Reading a Helical Binding Site, One Replacement at a Time

A histidine on a helix is the most distinctive feature of the site studied here. It belongs to the target, the IIA subunit of a lactose/cellobiose transporter of the PTS family from Faecalibacterium. The binder is a small helical protein of 70 residues. Every structure and every binding outcome below is computed, an estimate of interface quality with no laboratory test behind it.

Target sequence: MAEEKKIDLEEMSLEIITNVGTARSMYVEAVEAAKAGNFEEAHNLVAEGEKIFINGHHAHADLVNAKVGVEDLQYMFLVMHAEDQLMSAETLKIVCDQLIDLLEQNASKAN
Starting binder sequence: MSKEEFIKKVLKIAKLGGLSPSEQQEMKEEAEFLFDHTTNPEKRIEAIKGILKEFVRKDRREELFKIFDQ

Predicted structure:
Amino acid sequence: MAEEKKIDLEEMSLEIITNVGTARSMYVEAVEAAKAGNFEEAHNLVAEGEKIFINGHHAHADLVNAKVGVEDLQYMFLVMHAEDQLMSAETLKIVCDQLIDLLEQNASKAN
Amino acid sequence: MSKEEFIKKVLKIAKLGGLSPSEQQEMKEEAEFLFDHTTNPEKRIEAIKGILKEFVRKDRREELFKIFDQ
């Protein structure tokens, strides 16, 4: 008999928010490291943040594919908030990558 | 803990963490939202910690986040 797994929308949304918040903080730290000239550390922080973000992104894929019933409507604003956090982290990573690249490029030109 | 207590602790962490007045207002609104839309108190705390990490320096997080334990 196959075991039915029910998606806990509250728990999944909170897990997304937690992991995405951690990833966002690491992207911010990465830019700070790059501003101090620590480019290896900056790249490592982005890579570590991306690994944490991917855990939240996998949860997002499961959430998007979930079939929801009327009883799940009470969590839809929480789900929407988790989605907002995911999108914000993706945008932040792109901007942080560009900032780090620019800072690193400028540092190499000053040599 | 009550909604009022949760919000009060989040704001205390934000203030001691050096968040600006607008960032403190943002954290208040986030705390209100999370409390109103969740039932799991431990997961709620972990989520707001995740959000606070963007603003609170890494070396201050362990100290300030203990405020949730008070």
């Amino acid at each position: 008999m196959a075991e039915e797994k029910k998606i806990d929308l509250e728990e999944m949304s909170l897990e997304i928010i937690t992991n995405v918040g951690t990833a966002r903080s690491m992207y911010v730290e990465a830019v700070e490291a790059a501003k101090a000239g620590n480019f290896e550390e900056a790249h490592n922080l982005v890579a570590e943040g991306e690994k944490i973000f991917i855990n939240g992104h996998h949860a997002h894929a499961d959430l998007v594919n979930a079939k929801v019933g009327v009883e799940d409507l009470q969590y839809m604003f929480l789900v929407m908030h988790a989605e907002d956090q995911l999108m914000s982290a993706e945008t932040l990573k792109i901007v942080c990558d560009q900032l780090i690249d620019l800072l690193e490029q400028n540092a190499s030109k000053a040599n | 803990m009550s909604k009022e207590e949760f919000i009060k602790k989040v704001l205390k962490i934000a203030k001691l963490g050096g968040l600006s007045p607008s960032e403190q207002q943002e954290m208040k609104e986030e705390a209100e939202f999370l409390f109103d839309h969740t039932t799991n108190p431990e997961k709620r705390i972990e989520a707001i910690k995740g959000i606070l990490k963007e603003f609170v320096r890494k070396d201050r997080r362990e100290e300030l986040f203990k405020i949730f334990d008070q």

The histidine is His81. Near it on the target lie Phe77 and Leu78; elsewhere the site offers acidic Glu10, Glu11 and Glu29, basic Arg24, and a stretch containing Ile17, Thr18, Gly21 and Thr22. The starting binder meets this surface with helices 2, 3 and 4 and the loop between helices 2 and 3. Each step changes the binder only and is compared with the working design, the best version so far.

Step 1. The replacement is F33T, in helix 2 of the binder. It is expected to be a much weaker binder, so Phe33 stays. Phe33 rests against the target's Phe77, Leu78 and His81; Thr33 keeps Phe77 and His81 but loses Leu78. The binder's Glu30 also loses its packing against His81. A likely reason is that threonine is too small to replace the aromatic ring.

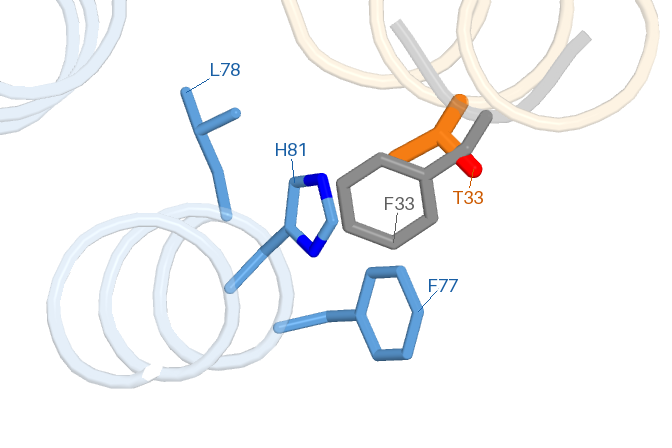
Binder replacement F33T beside target residues Phe77, Leu78 and His81, with the old side chain gray, the new one orange and the target blue. Dashes in these pictures mark polar contacts in a single prediction; a bond that most other predictions lack is treated as absent in the text.

Step 2. The replacement is G50A, in helix 3 of the binder. It is predicted to stabilize the complex, and Ala50 enters the working design. Gly50 only grazes the target's Thr18, Gly21 and Thr22, whereas Ala50 settles against Thr18 and Gly21. Elsewhere, the binder's Ala47 loses its contact with target Ile17 and Lys53 its hydrogen bond to Thr22. The added methyl group probably fills a little space beside Gly21.

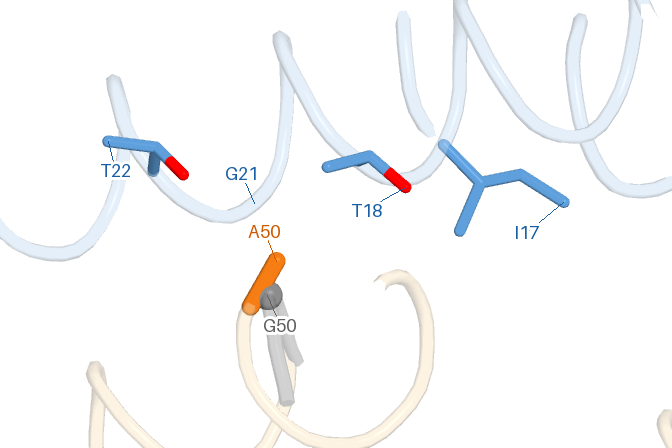
Binder replacement G50A near target residues Ile17, Thr18, Gly21 and Thr22.

Step 3. Two replacements are made together: E30F in helix 2 and K43Y in helix 3. The pair is predicted to destabilize the complex strongly, and neither is kept. In the working design, Glu30 hydrogen-bonds to the target's His81, while Lys43 touches Glu11 and Leu14 and forms a salt bridge with Glu11. The model places the variant too uncertainly for its new contacts to be read. Both changes remove a charge, but the pair cannot show which matters more.

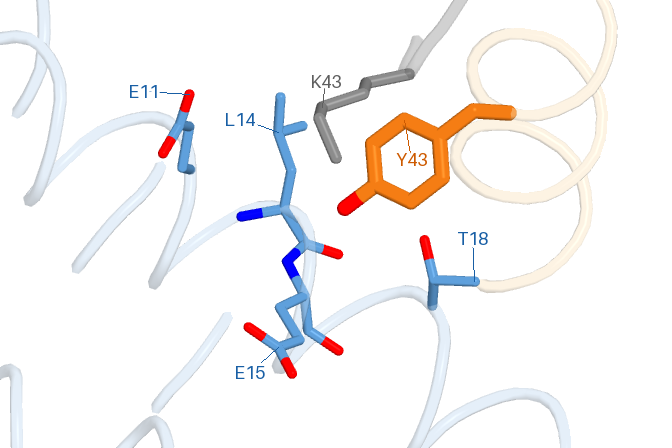
Binder replacement K43Y near target residues Glu11, Leu14, Glu15 and Thr18.

Step 4. The replacement is K53I, in helix 3 of the binder. A much weaker binder is expected, and Lys53 remains. Lys53 makes only slight contact with the target's Thr22 and Ser25; Ile53 presses on both more fully. Ala47 regains target Ile17, but Lys43 loses its packing on Glu11 and Arg61 its salt bridge with Glu29. Perhaps a greasy side chain suits these two polar target residues poorly, despite the closer contact.

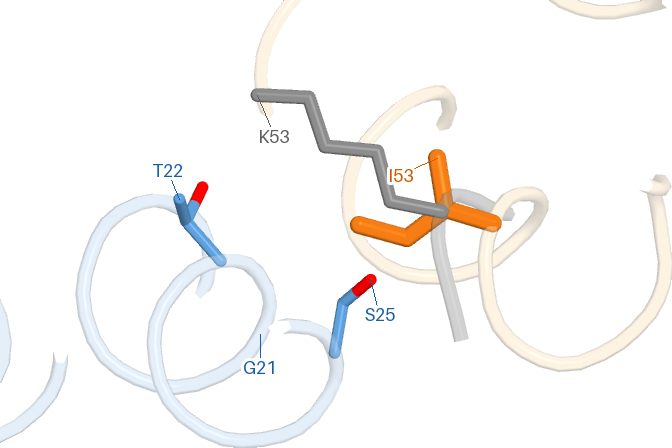
Binder replacement K53I near target residues Gly21, Thr22 and Ser25.

Step 5. Two replacements come together: T38R in the loop and K53H in helix 3. The double variant is predicted to destabilize the complex strongly, so the working design is unchanged. Thr38 sits against the target's Glu10, Leu14 and Leu78, and Lys53 lies lightly on Thr22 and Ser25. No trustworthy placement of the variant emerges. Arginine's bulk may be hard to fit where threonine sits, but the loss cannot be divided between the two changes.

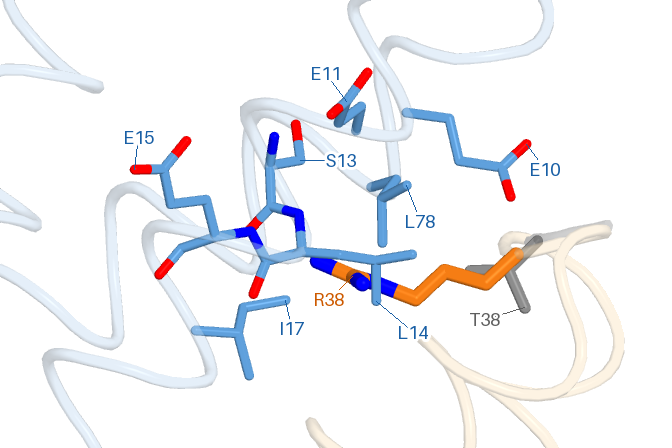
Binder replacement T38R laid onto the earlier design's pose, near target residues Glu10, Leu14 and Leu78.

Step 6. The replacements are A50N in helix 3 and K58N in helix 4. Together they are expected to give a much weaker binder, and both are dropped. Ala50 rests on the target's Thr18 and Gly21, while Lys58 only brushes Glu29. The variant's interface is not predicted clearly enough to compare. Asparagine is bulkier and more polar than alanine, and it lacks lysine's charge; either difference could contribute.

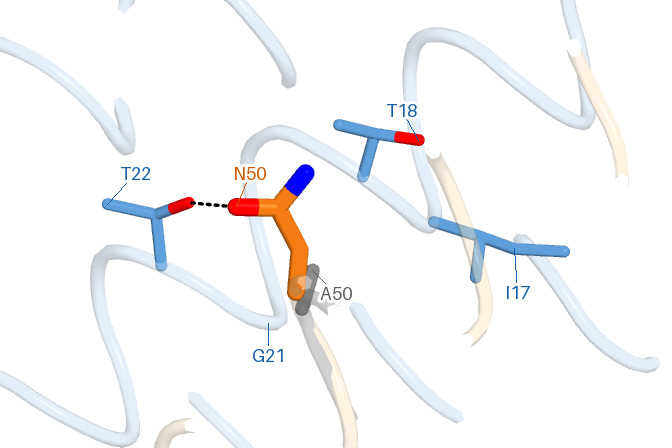
Binder replacement A50N near target residues Ile17, Thr18, Gly21 and Thr22.

Step 7. The replacement is F33E, again in helix 2 of the binder. It is predicted to destabilize the complex strongly, and Phe33 is retained. The phenylalanine covers the target's Phe77, Leu78 and His81; with glutamate, the model settles on no dependable arrangement. A charged side chain is probably a poor exchange for an aromatic one beside Phe77 and Leu78.

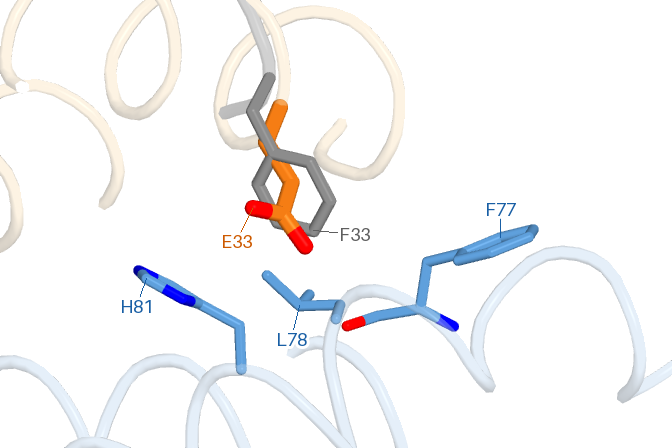
Binder replacement F33E beside target residues Phe77, Leu78 and His81.

Step 8. Two replacements are combined: S2T near the start of the chain and K58R in helix 4. The result is expected to be a stronger binder, and both enter the working design. Residue 2 has no lasting contact with the target before or after. Lys58 lies only loosely near the target's Glu29, while Arg58 forms a salt bridge with it. That new pairing of opposite charges is the likelier source of the gain, though the two changes were not separated.

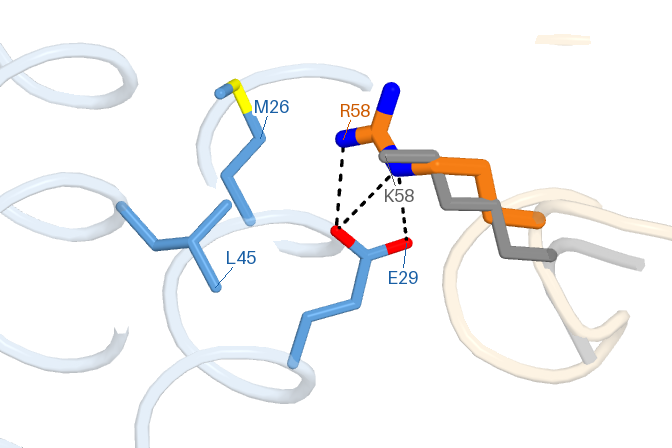
Binder replacement K58R near target residues Met26, Glu29 and Leu45.

Step 9. The replacements are H37L in helix 2 and R61K in helix 4. Together they are expected to make a much weaker binder, and neither is adopted. Leu37 gains firmer contact with the target's Phe77 and Leu78 than His37 has. Lys61, however, loses Arg61's salt bridge with Glu29 and lies loosely by Ser25, and Arg58 loses its own bridge to Glu29. Weakened charge pairing at Glu29 may outweigh the added greasy contact, but the pair leaves this unproven.

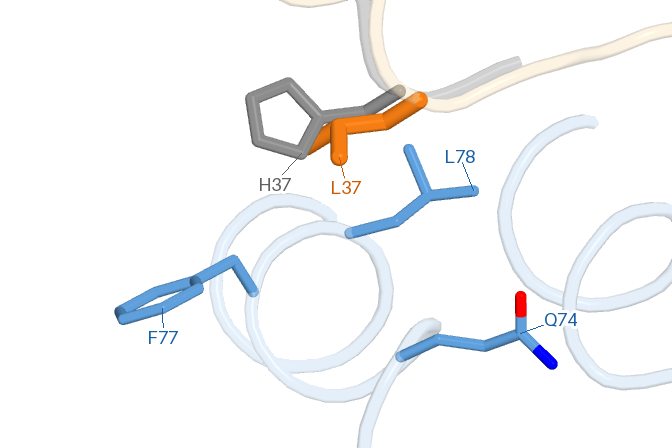
Binder replacement H37L near target residues Gln74, Phe77 and Leu78.

Step 10. L34F in helix 2 and A50N in helix 3 are the two replacements. The pair is predicted to destabilize the complex strongly, and the working design stands. Leu34 lightly touches the target's Leu14, Ile17 and Leu78; Ala50 sits on Thr18 and Gly21. The variant has no reliable modelled interface. Both new side chains are larger, so crowding is possible, but the separate effects remain unknown.

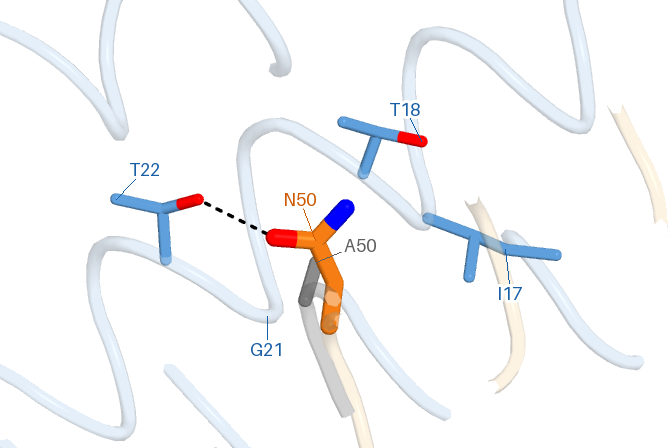
Binder replacement A50N near target residues Ile17, Thr18, Gly21 and Thr22.

Step 11. The replacements are E30H in helix 2 and R58K in helix 4. A much weaker binder is expected from the two together, so Glu30 and Arg58 stay. Glu30's hydrogen bond to the target's His81 disappears, leaving His30 in faint contact with His81 and Gln85. Lys58 no longer forms the salt bridge with Glu29. Two polar links are lost at once, and their shares cannot be told apart.

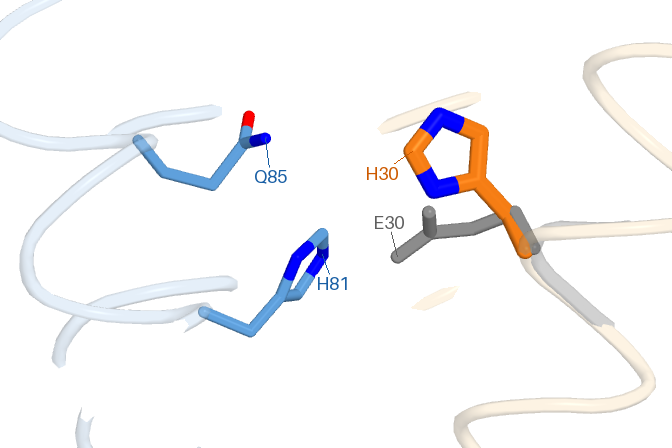
Binder replacement E30H near target residues His81 and Gln85.

Step 12. The replacement is K43N, in helix 3 of the binder. It is predicted to destabilize the complex strongly, and Lys43 is kept. Lys43 touches the target's Glu11 and Leu14 and pairs its charge with Glu11; Asn43 retains only Leu14. The loss of a positive charge facing an acidic residue is a reasonable explanation.

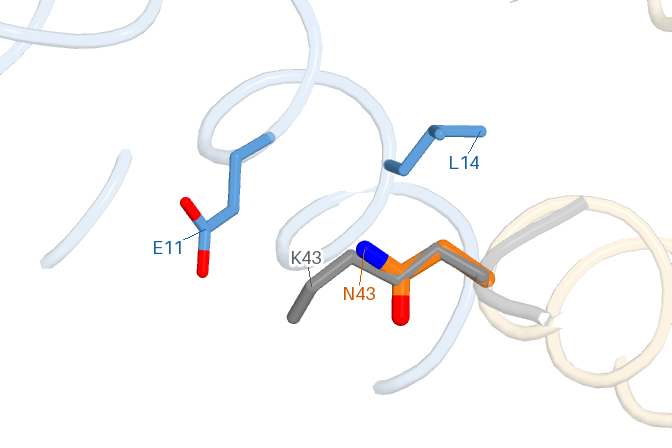
Binder replacement K43N near target residues Glu11 and Leu14.

Step 13. The replacement is K43Y, now tried alone. It is expected to be a much weaker binder, and the working design keeps Lys43. Tyr43 still touches the target's Glu11 and Leu14, and even hydrogen-bonds to Glu11, but the salt bridge is gone. Thr38 also loses its packing on Glu10, and Ala47 its backbone hydrogen bond to Thr18. Again the missing positive charge is the likely cause. This replacement alone can therefore bring a large predicted loss, although the part played by E30F in step 3 stays open.

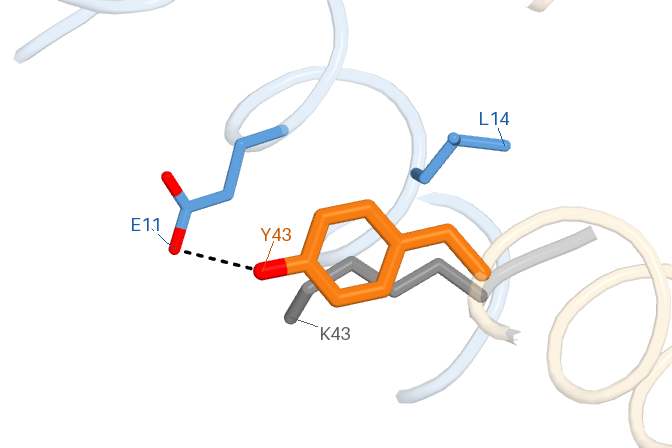
Binder replacement K43Y near target residues Glu11 and Leu14.

Step 14. Two replacements are made: T39R in the loop and R58Y in helix 4. The double variant is expected to be a weaker binder, and neither is carried forward. Arg39 keeps Thr39's backbone hydrogen bond to the target's Glu10, adds a salt bridge with it, and reaches Tyr75. Meanwhile Tyr58 loses the salt bridge with Glu29. That loss may offset the gains in the loop, but the effects are not isolated.

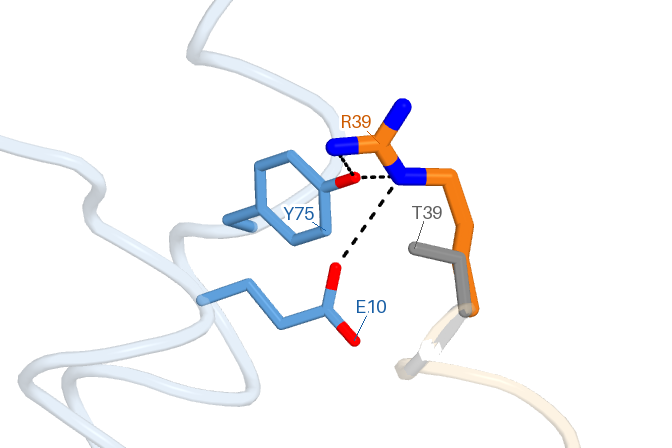
Binder replacement T39R near target residues Glu10 and Tyr75.

Step 15. The replacement is A50K, in helix 3 of the binder. It is predicted to destabilize the complex strongly, and Ala50 remains. Lys50 keeps contact with the target's Thr18 and Gly21 and adds a hydrogen bond to Thr22; His37 gains Phe77. Yet Thr38 loses its packing on Glu10, and Ala47 its backbone hydrogen bond to Thr18. The longer side chain probably crowds this close contact.

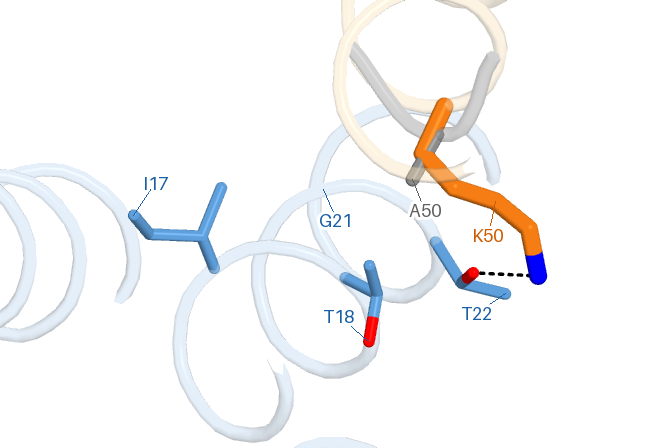
Binder replacement A50K near target residues Ile17, Thr18, Gly21 and Thr22.

Step 16. The replacement is F33L, in helix 2 of the binder. A weaker binder is expected, so Phe33 stays. Leu33 still meets the target's His81 but gives up Phe77 and Leu78, although His37 picks up Phe77. Leucine is nonpolar, like phenylalanine, but smaller and without a ring, which may explain a loss that is clear yet not as large as those predicted for threonine and glutamate.

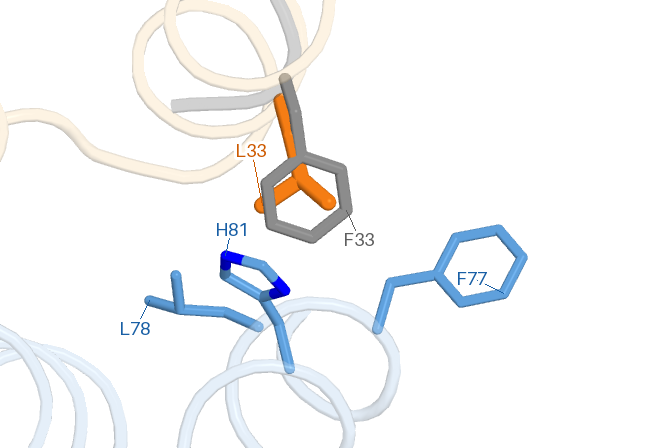
Binder replacement F33L beside target residues Phe77, Leu78 and His81.

Step 17. The replacement is E54L, in helix 3 of the binder. It is predicted to stabilize the complex, and Leu54 joins the working design. Glu54 forms a salt bridge with the target's Arg24 and touches Val28; Leu54 gives up both and rests against Arg24 instead. These contacts do not explain the gain, since an opposite-charge pair is lost.

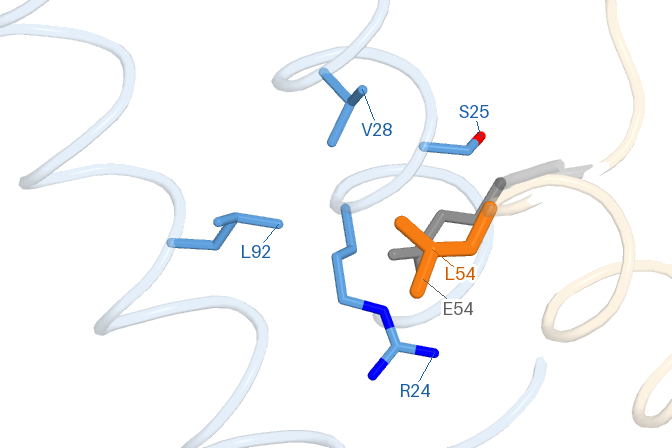
Binder replacement E54L near target residues Arg24, Ser25, Val28 and Leu92.

Step 18. The replacement is H37R, in helix 2 of the binder. It is expected to bind about as well as the working design, which keeps His37. The histidine leans on the target's Leu78, while Arg37 makes only light contact with Glu10, Phe77 and Leu78. Neither side chain has a strong link here, which fits the lack of change.

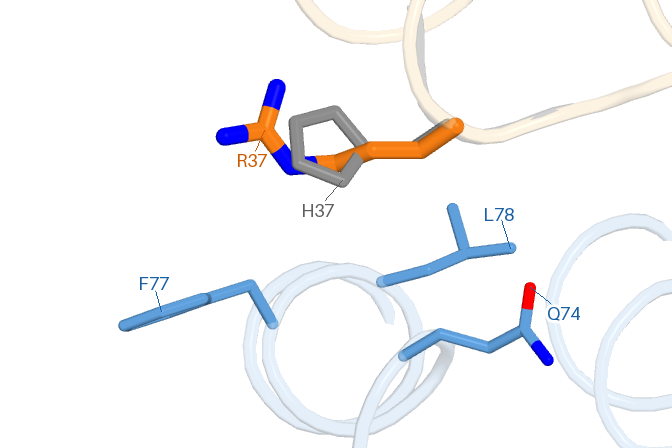
Binder replacement H37R near target residues Gln74, Phe77 and Leu78.

Step 19. The replacement is A50L, in helix 3 of the binder. It is predicted to destabilize the complex strongly, and Ala50 is retained. Leu50 touches the target's Thr18, Gly21 and Thr22, one residue more than alanine does, and Glu46 gains Thr18. But Thr38 loses Glu10, Lys43 its packing on Glu11, and Ala47 Ile17. As with lysine, excess size is the likely problem.

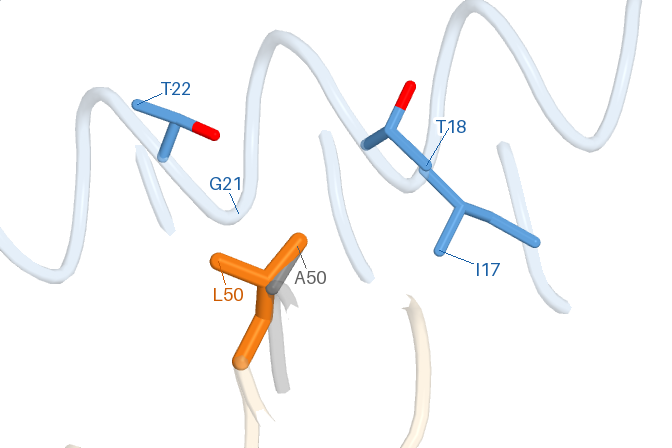
Binder replacement A50L near target residues Ile17, Thr18, Gly21 and Thr22.

The best design overall is the working design after step 17, carrying S2T, G50A, E54L and K58R. It is expected to be a much stronger binder than the starting design.

Final binder sequence: MTKEEFIKKVLKIAKLGGLSPSEQQEMKEEAEFLFDHTTNPEKRIEAIKAILKLFVRRDRREELFKIFDQ

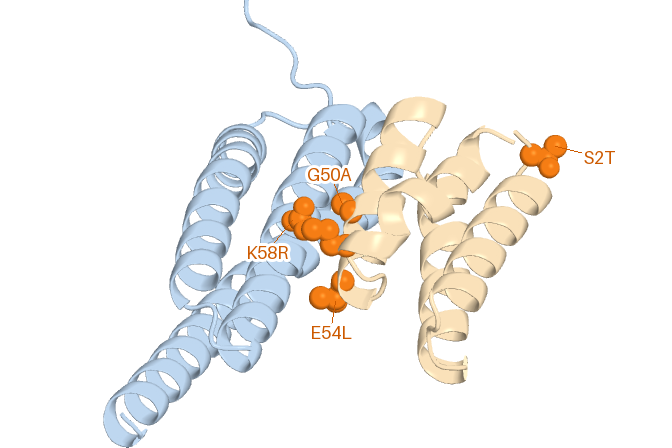
The whole final complex, with the target pale blue, the binder pale orange, and the side chains that differ from the start shown as orange spheres.

What this target wants from a binder

The predictions favor a large aromatic side chain at binder position 33, against the target's Phe77, Leu78 and His81; threonine, glutamate and leucine all fall short. At position 50, beside Thr18 and Gly21, they favor alanine: glycine leaves the contact thin, while lysine and leucine seem too big. Asparagine there also fared badly, though only alongside other changes.

Position 43 calls for lysine's positive charge facing Glu11, which neither asparagine nor tyrosine supplies. Around Glu29, arginines at 58 and 61 look favorable, with the caution that every test of those positions included a second change. Glu30, facing His81, and Thr38, near Glu10, also seem worth keeping, on similarly mixed evidence.

At position 53, lysine is preferred to isoleucine. Leucine is preferred to glutamate at 54, for reasons the contacts leave unclear, and position 37 accepts histidine or arginine equally. The broader lesson is that extra contact is not enough: several replacements here touch more of the target at their own position, yet are predicted to bind less well. Size and charge must suit the place, and the neighboring contacts must survive.